A binder for this site on a GAF domain-containing protein from unclassified Variovorax has to cover aromatic and aliphatic side chains while also accommodating charges of both signs and exposed loop backbone. The candidate is a helical minibinder of 86 residues. All structures and binding effects here are computed estimates, which only experiment could confirm.

Target sequence: MGLPRTLQTLSSILDAEGPSNGLAFLNEGVLHRYSAIYRLSGLTLKNVLLHDKAGKLRPEYLAAIPFDSSYCQFVVRDGQFRTDNSAADTRLRGYSYPSIALSYHSVPILNPSGEIWGTLSHFDTAALPLPDDEFALLKGAAPLLASFLVEP

Starting binder, the first incumbent: SKEEELRRAFEEAERLFEEAKEAAEDEEDPLYKDVKNNYEMLMVLFEDAMDEGSSPEQFELRFDKFMKILDYMKEVFRKFMEKLRQ

In silico complex, binder last:
């Protein structure tokens, strides 16, 4: 029997154990191998936290990803971006960008002025759905994580 | 088989990366970094695709993604090597 999948539970974990354990909690309820927090810095996304369900060392290329080659550009444009299978997603036809992600579900993390600071995401090299309840949890988690990650 | 094709494709990626690495005088060159980053993406996809837990359907999707990234890596490699000849 796992902990309830609620923002109240996440908030308690963040307060008691910090944002890395909060991200791990978010990952525990989904099939996706990776859950990640990236900060947008100029034209680069810099990794702030990564949870890898397989427990392996982060590949070096995930430390910094070009903005123009990432699905984050759609998060910035549209306020979120979700794909269960990037290979079948017609919105991505005609765009060439190098990404390992077949599944990617992502929301913005905002600074206090309401501008995009970065992203919070679940992703995997497999084509995987994300239940709507888990995406709603991800959306609600972003402001909670922002209070621990975004410097005033 | 597609597994054999993937192994040969990964070996090609390894050769391209090693050639770029040997030729690179500045590891901060954006083209070199792009070659290196794409090689690392191919390693992650290769390992996941060849994992015994991977379903045939997930293998096919990872295979197709791998080949598209390899095509991109080849183009960046070509640009990098042309830059060095100038």
């Amino acid at each position: 029997m796992g902990l309830p999948r609620t923002l109240q539970t996440l908030s308690s974990i963040l307060d008691a154990e910090g944002p890395s354990n909060g991200l791990a909690f978010l990952n525990e309820g989904v099939l996706h191998r990776y859950s990640a927090i990236y900060r947008l810095s100029g034209l680069t996304l810099k990794n702030v936290l990564l949870h890898d369900k397989a427990g392996k060392l982060r590949p070096e290329y995930l430390a910094a990803i070009p903005f123009d080659s990432s699905y984050c550009q759609f998060v910035v444009r549209d306020g979120q971006f979700r794909t269960d299978n990037s290979a079948a997603d017609t919105r991505l036809r005609g765009y060439s960008y190098p990404s390992i992600a077949l599944s990617y579900h992502s929301v913005p993390i905002l600074n206090p002025s309401g501008e995009i600071w970065g992203t919070l995401s679940h992703f995997d090299t497999a084509a995987l759905p994300l239940p709507d309840d888990e995406f709603a949890l991800l959306k609600g988690a972003a402001p909670l994580l922002a209070s621990f990650l975004v410097e005033p | 088989s597609k597994e054999e094709e993937l192994r040969r494709a990964f070996e090609e990626a390894e050769r391209l990366f090693e050639e770029a690495k040997e030729a690179a005088e500045d590891e901060e060159d954006p083209l070199y970094k792009d070659v290196k980053n794409n090689y690392e993406m191919l390693m992650v996809l290769f390992e996941d695709a060849m994992d015994e837990g991977s379903s045939p359907e997930q293998f096919e999707l990872r295979f197709d993604k791998f080949m598209k990234i390899l095509d991109y890596m080849k183009e960046v490699f070509r640009k990098f090597m042309e830059k060095l000849r100038q």

The binder's second helix lies across the target's Pro59, Glu60, Tyr61 and Ile100 and reaches Arg33. Its third helix meets the target stretches from Pro98 to Leu102 and from Asp124 to Ala127.

In the first trial, K36F/Q58E yields a much looser predicted binder. Phe36 trades a salt bridge with target Glu60 for contact with Leu57. The binder's Gln58 rested on target Ala126 and hydrogen-bonded to the Ala127 backbone, whereas Glu58 sits against the like-charged Glu151. The binder adopts a different pose, so these new contacts may be consequences of the shift.

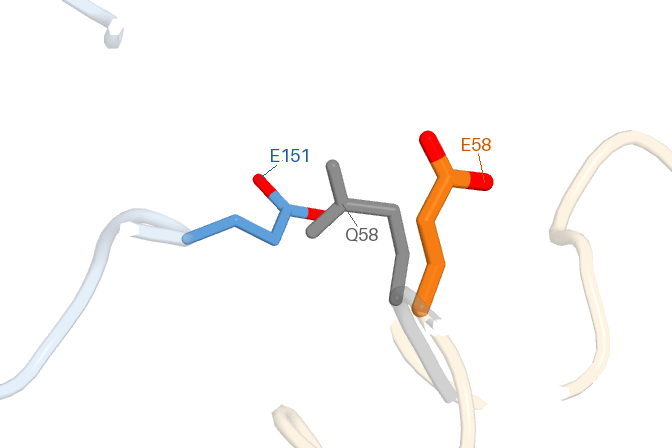
Q58E near target Glu151, with the old binder laid onto the new pose, the old side chain gray, the new one orange and target residues blue. Here and below, any dashes link polar atoms that lie close in one sampled model; the text follows the consensus of the predictions, so the two can differ.

The E40D/Q58N variant's engagement with the target likely fades sharply, and it cannot be placed reliably. The binder's Glu40 and Gln58 donate or accept hydrogen bonds at the backbone of target Tyr61 and Ala127, respectively. Each replacement removes a methylene, which may leave its polar group out of reach.

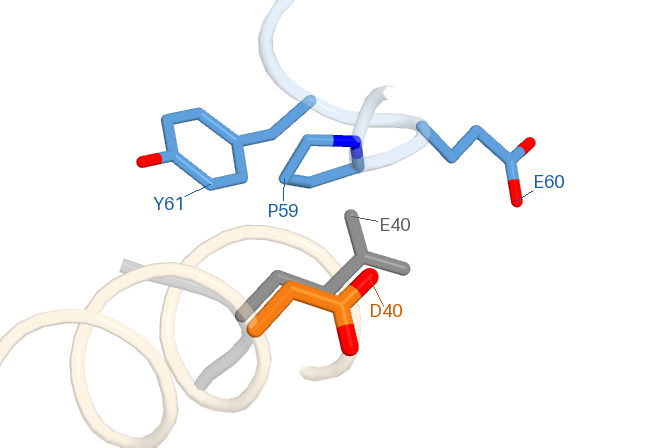
E40D with target Pro59, Glu60 and Tyr61.

Versus the incumbent, V44I/L45E is predicted to bind far worse, again without a trustworthy placement. The binder's Val44 covered target Pro59, while Leu45 lay against Ile100 and Thr125. Burying a carboxylate beside Ile100 is a plausible cost, though the larger Ile44 could also contribute.

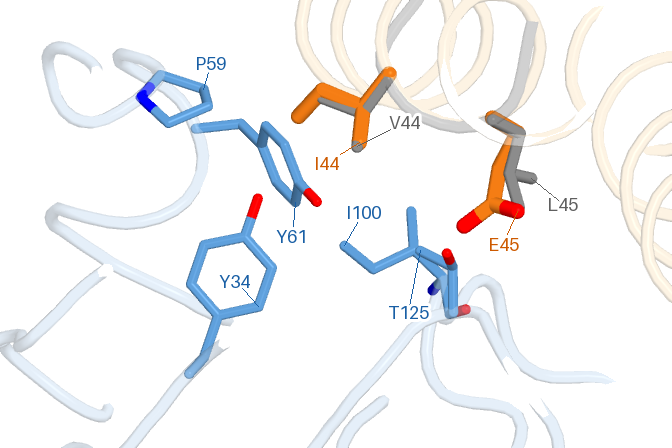
V44I/L45E laid onto the earlier pose, with target Tyr34, Pro59, Tyr61, Ile100 and Thr125.

The E40L/Y72W variant binds the target far worse in the model. Trp72 touches target Pro98 as tyrosine did. Leu40 removes a negative charge beside target Glu60 and stays against Tyr61, but cannot hydrogen-bond to its backbone. That bond may be worth more than the relief from repulsion.

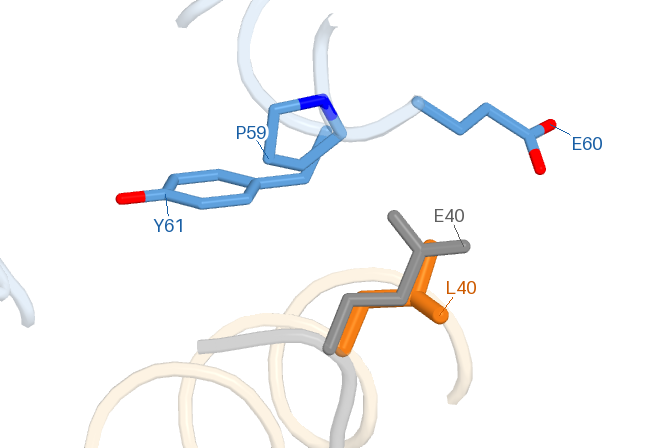
E40L with target Pro59, Glu60 and Tyr61.

E27L/N38S, applied to the incumbent, yields a tighter predicted binder. The binder's loop position 27 has no persistent target contact with either side chain, and Ser38 gives up the asparagine's glancing contact with target Pro98. The contacts do not explain the gain. Both replacements carry forward.

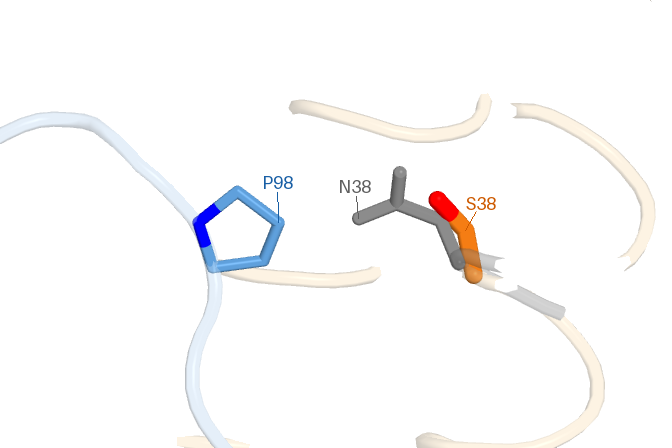
N38S with target Pro98.

With E40D/D48N, engagement likely weakens greatly. The incumbent's Glu40 hydrogen-bonds to the backbone of both target Glu60 and Tyr61; Asp40 loses those bonds yet keeps the unfavorable charge pairing. Asn48 still bonds to target Thr125, but reduces the salt bridge with Arg33 to a neutral hydrogen bond. Either loss could matter.

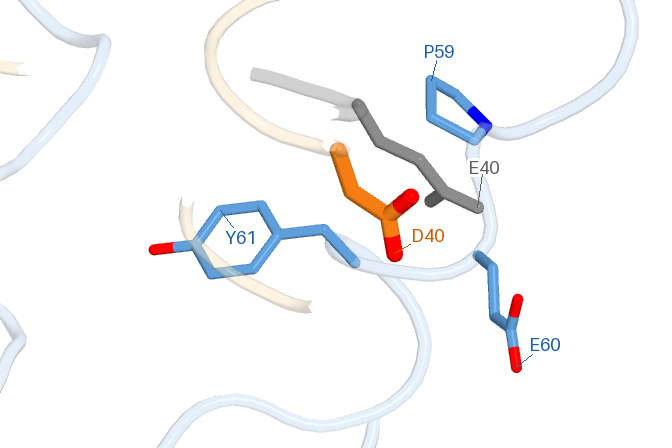
E40D with target Pro59, Glu60 and Tyr61.

Against the incumbent, N37Q/R62G is expected to bind far worse, and its position on the target is uncertain. The binder's Asn37 leaned on target Tyr61. Arg62 formed a salt bridge with target Asp124, hydrogen-bonded to Thr125 and lay along Ala126. Glycine offers no side chain for these jobs and tends to destabilize helices.

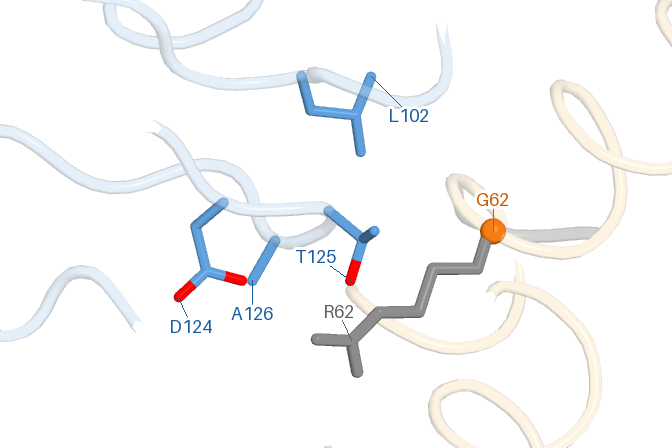
R62G with target Leu102, Asp124, Thr125 and Ala126.

The E47W/Q58L variant binds much more weakly in the prediction. Glu47 grazed target Lys56, while Trp47 finds no lasting partner. Leu58 retains contact with target Ala126 but lacks the amide that bonded to the Ala127 backbone. The binder's Arg62 also loses its salt bridge with target Asp124, suggesting that the disturbance spreads along the helix.

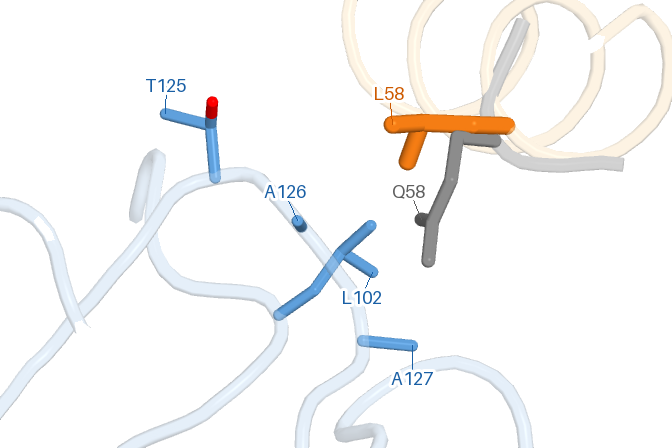
Q58L with target Leu102, Thr125, Ala126 and Ala127.

N37Q/K79R yields a looser modelled binder. Gln37 still meets target Tyr61, and the binder's position 79 stays clear of the interface. Elsewhere, the binder's Glu40 loses its bond to the target's Glu60 backbone and Lys65 leaves Ile100, so the longer amide may nudge the helices out of position.

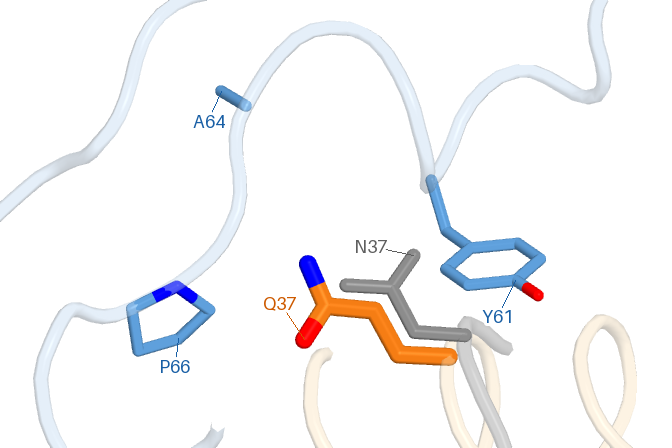
N37Q with target Tyr61, Ala64 and Pro66.

The K65N/K83R variant's engagement likely intensifies. Asn65 keeps the lysine's hydrogen bond to the target's Ser99 backbone while giving up contacts with Ser86, Ile100 and Leu102. The binder's Arg62 loses its bond to the target's Thr125 backbone, and position 83 remains away from the interface. Contacts alone do not explain this, although a neutral amide may be cheaper to bury than lysine. The variant becomes the incumbent.

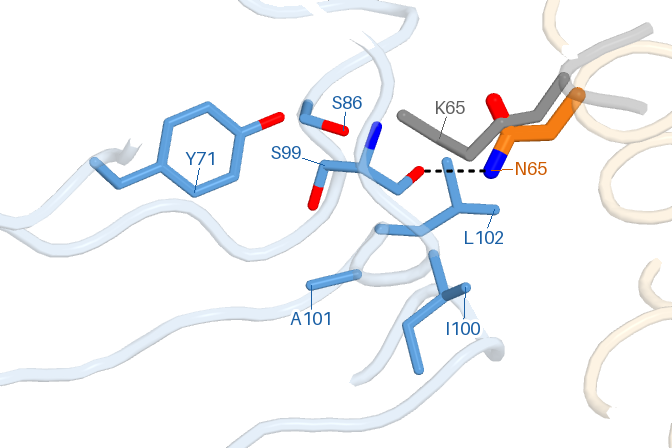
K65N with target Tyr71, Ser86 and Ser99 through Leu102.

Versus that incumbent, K36Y/E40Y is predicted to bind worse. Tyr36 touches target Glu60 without the lysine's salt bridge, and Tyr40 touches Tyr61 without the glutamate's backbone bonds. Aromatic contact apparently does not repay the lost polar interactions.

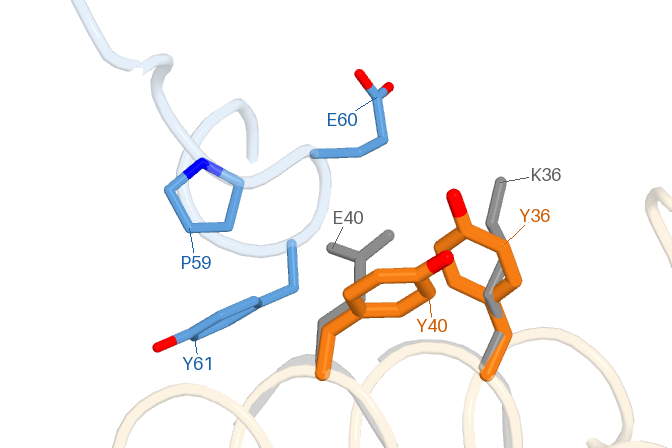
K36Y/E40Y with target Pro59, Glu60 and Tyr61.

The E40V/R62H variant binds far worse by computation. Val40 makes nonpolar contact with target Pro59 and Tyr61 but forfeits the backbone bonds. His62 reaches the target's Thr125 backbone, yet this shorter, mostly neutral side chain forms no salt bridge with Asp124.

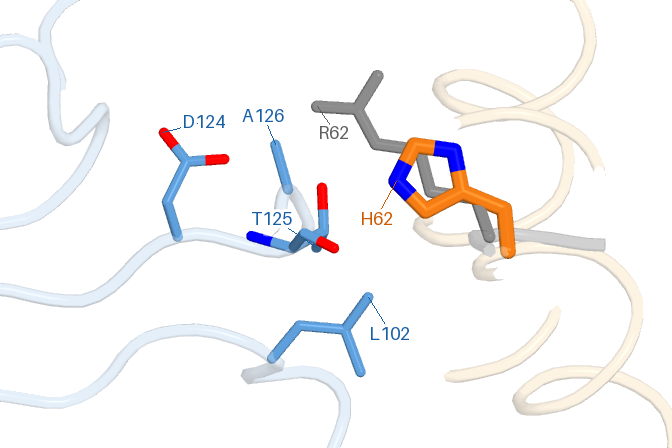
R62H with target Leu102, Asp124, Thr125 and Ala126.

K36R/Y72R yields a binder predicted to be about equivalent to the incumbent. Arg36 preserves the salt bridge with target Glu60, while Arg72 only brushes Pro98. The binder's Met41 also leaves target Pro98 as Glu40 gains contact with Pro59. Small gains and losses may cancel, and the incumbent stays.

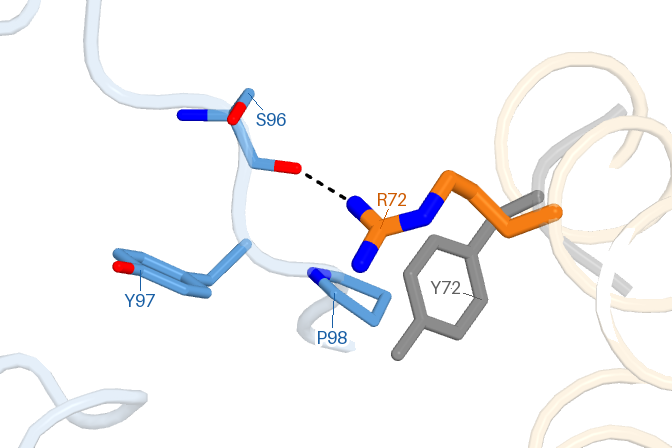
Y72R with target Ser96, Tyr97 and Pro98.

With V44T/L45V, engagement likely strengthens. Threonine is close to valine in shape but carries a hydroxyl, and Thr44 exchanges contact with target Pro59 for a hydrogen bond to Tyr61. The smaller Val45 keeps target Ile100 and releases Thr125. The binder's Glu40 loses its bond to the target's Tyr61 backbone, and Leu61 loses contact with target Leu102. The new bond may outweigh these losses, though neither replacement is tested alone. Both carry forward.

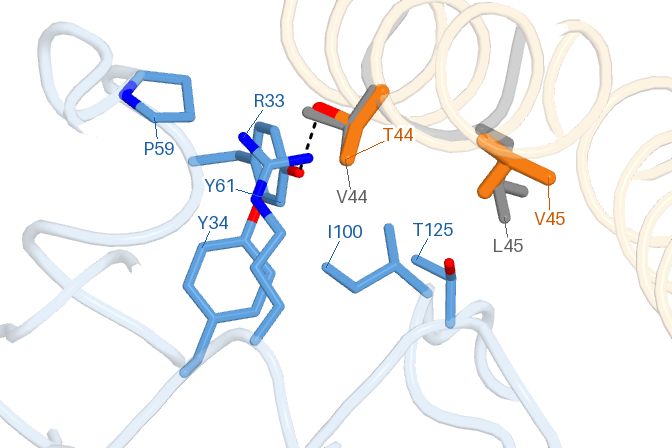
V44T/L45V with target Arg33, Tyr34, Pro59, Tyr61, Ile100 and Thr125.

Compared with the incumbent, D48L/Q58I is expected to bind far worse, with no dependable bound arrangement. The binder's Asp48 paired with target Arg33 and bonded to Thr125, while Gln58 held the Ala127 backbone. Hydrocarbon side chains could leave these polar groups unsatisfied, even though Leu48 removes a like charge near target Asp124.

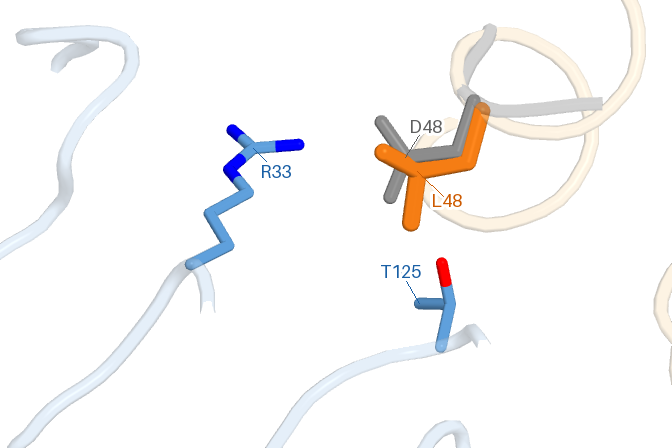
D48L laid onto the earlier pose, with target Arg33 and Thr125.

The E40D/N65I variant binds worse in the model. Asp40 touches target Tyr61 but misses the Glu60 backbone. Ile65 exchanges the Ser99 backbone bond and Leu102 contact for contact with target Ile100, while the binder's Leu61 regains target Leu102. The added hydrophobic contact seems insufficient to replace the hydrogen bonds.

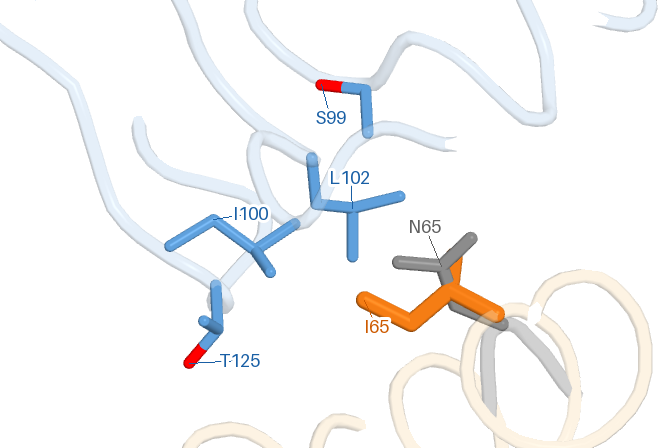
N65I with target Ser99, Ile100, Leu102 and Thr125.

Q58Y/R62W yields a far looser predicted binder. Tyr58 touches target Ala127 without bonding to its backbone. Trp62 bonds to the target's Thr125 backbone and covers Ala126, but cannot form the salt bridge with Asp124. The binder's Glu40 also loses its backbone bond and Asp48 its close fit against target Thr125, suggesting that the bulky rings displace the interface.

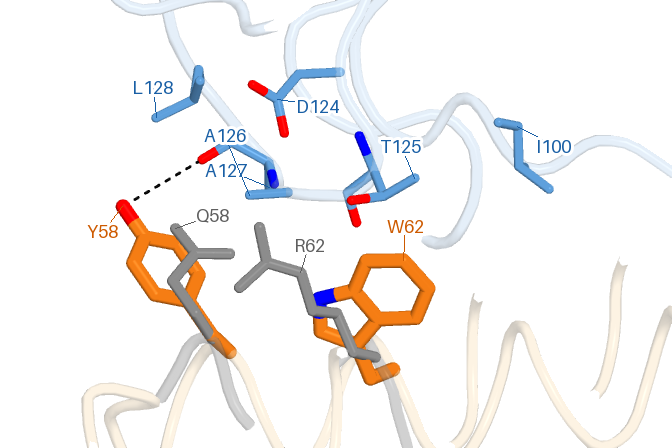
Q58Y/R62W with target Ile100 and Asp124 through Leu128.

The best design overall carries E27L/N38S/V44T/L45V/K65N/K83R. It is predicted to bind far better than the starting binder, with a confidently modelled interface.

Final binder: SKEEELRRAFEEAERLFEEAKEAAEDLEDPLYKDVKNSYEMLMTVFEDAMDEGSSPEQFELRFDNFMKILDYMKEVFRKFMERLRQ

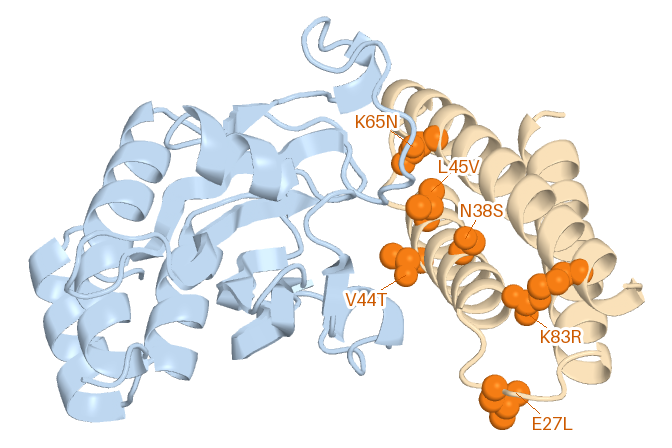
The final complex, with the target pale blue, the binder pale orange and side chains that differ from the start as orange spheres.

The predictions favor a compact hydrophobic center ringed by well-matched polar groups, although paired replacements leave each position's share uncertain. In the center, the binder's Met41 contacts target Tyr61, Pro98 and Ile100, and Val45 also covers Ile100. Binder Asn37 adjoins target Tyr61, while Ile69 and Tyr72 meet Pro98.

Around that center, the models favor an acid at binder position 48 for target Arg33 and Thr125, and arginine at 62 for target Asp124. They prefer the reach of glutamate at 40 and glutamine at 58 for the target's Glu60 and Ala127 backbone. Small polar side chains suit binder positions 44 and 65, where threonine bonds to target Tyr61 and asparagine to the Ser99 backbone. At the edge, binder Glu47 pairs with target Lys56, and position 36 appears to accept lysine or arginine, though its salt bridge is absent from the final model.

The predictions argue against shortening the binder's side chains at 40 or 58, neutralizing 48 or 62, placing an acid at 45, or exchanging the polar contacts at 40, 48, 58, 62 and 65 for hydrophobic bulk.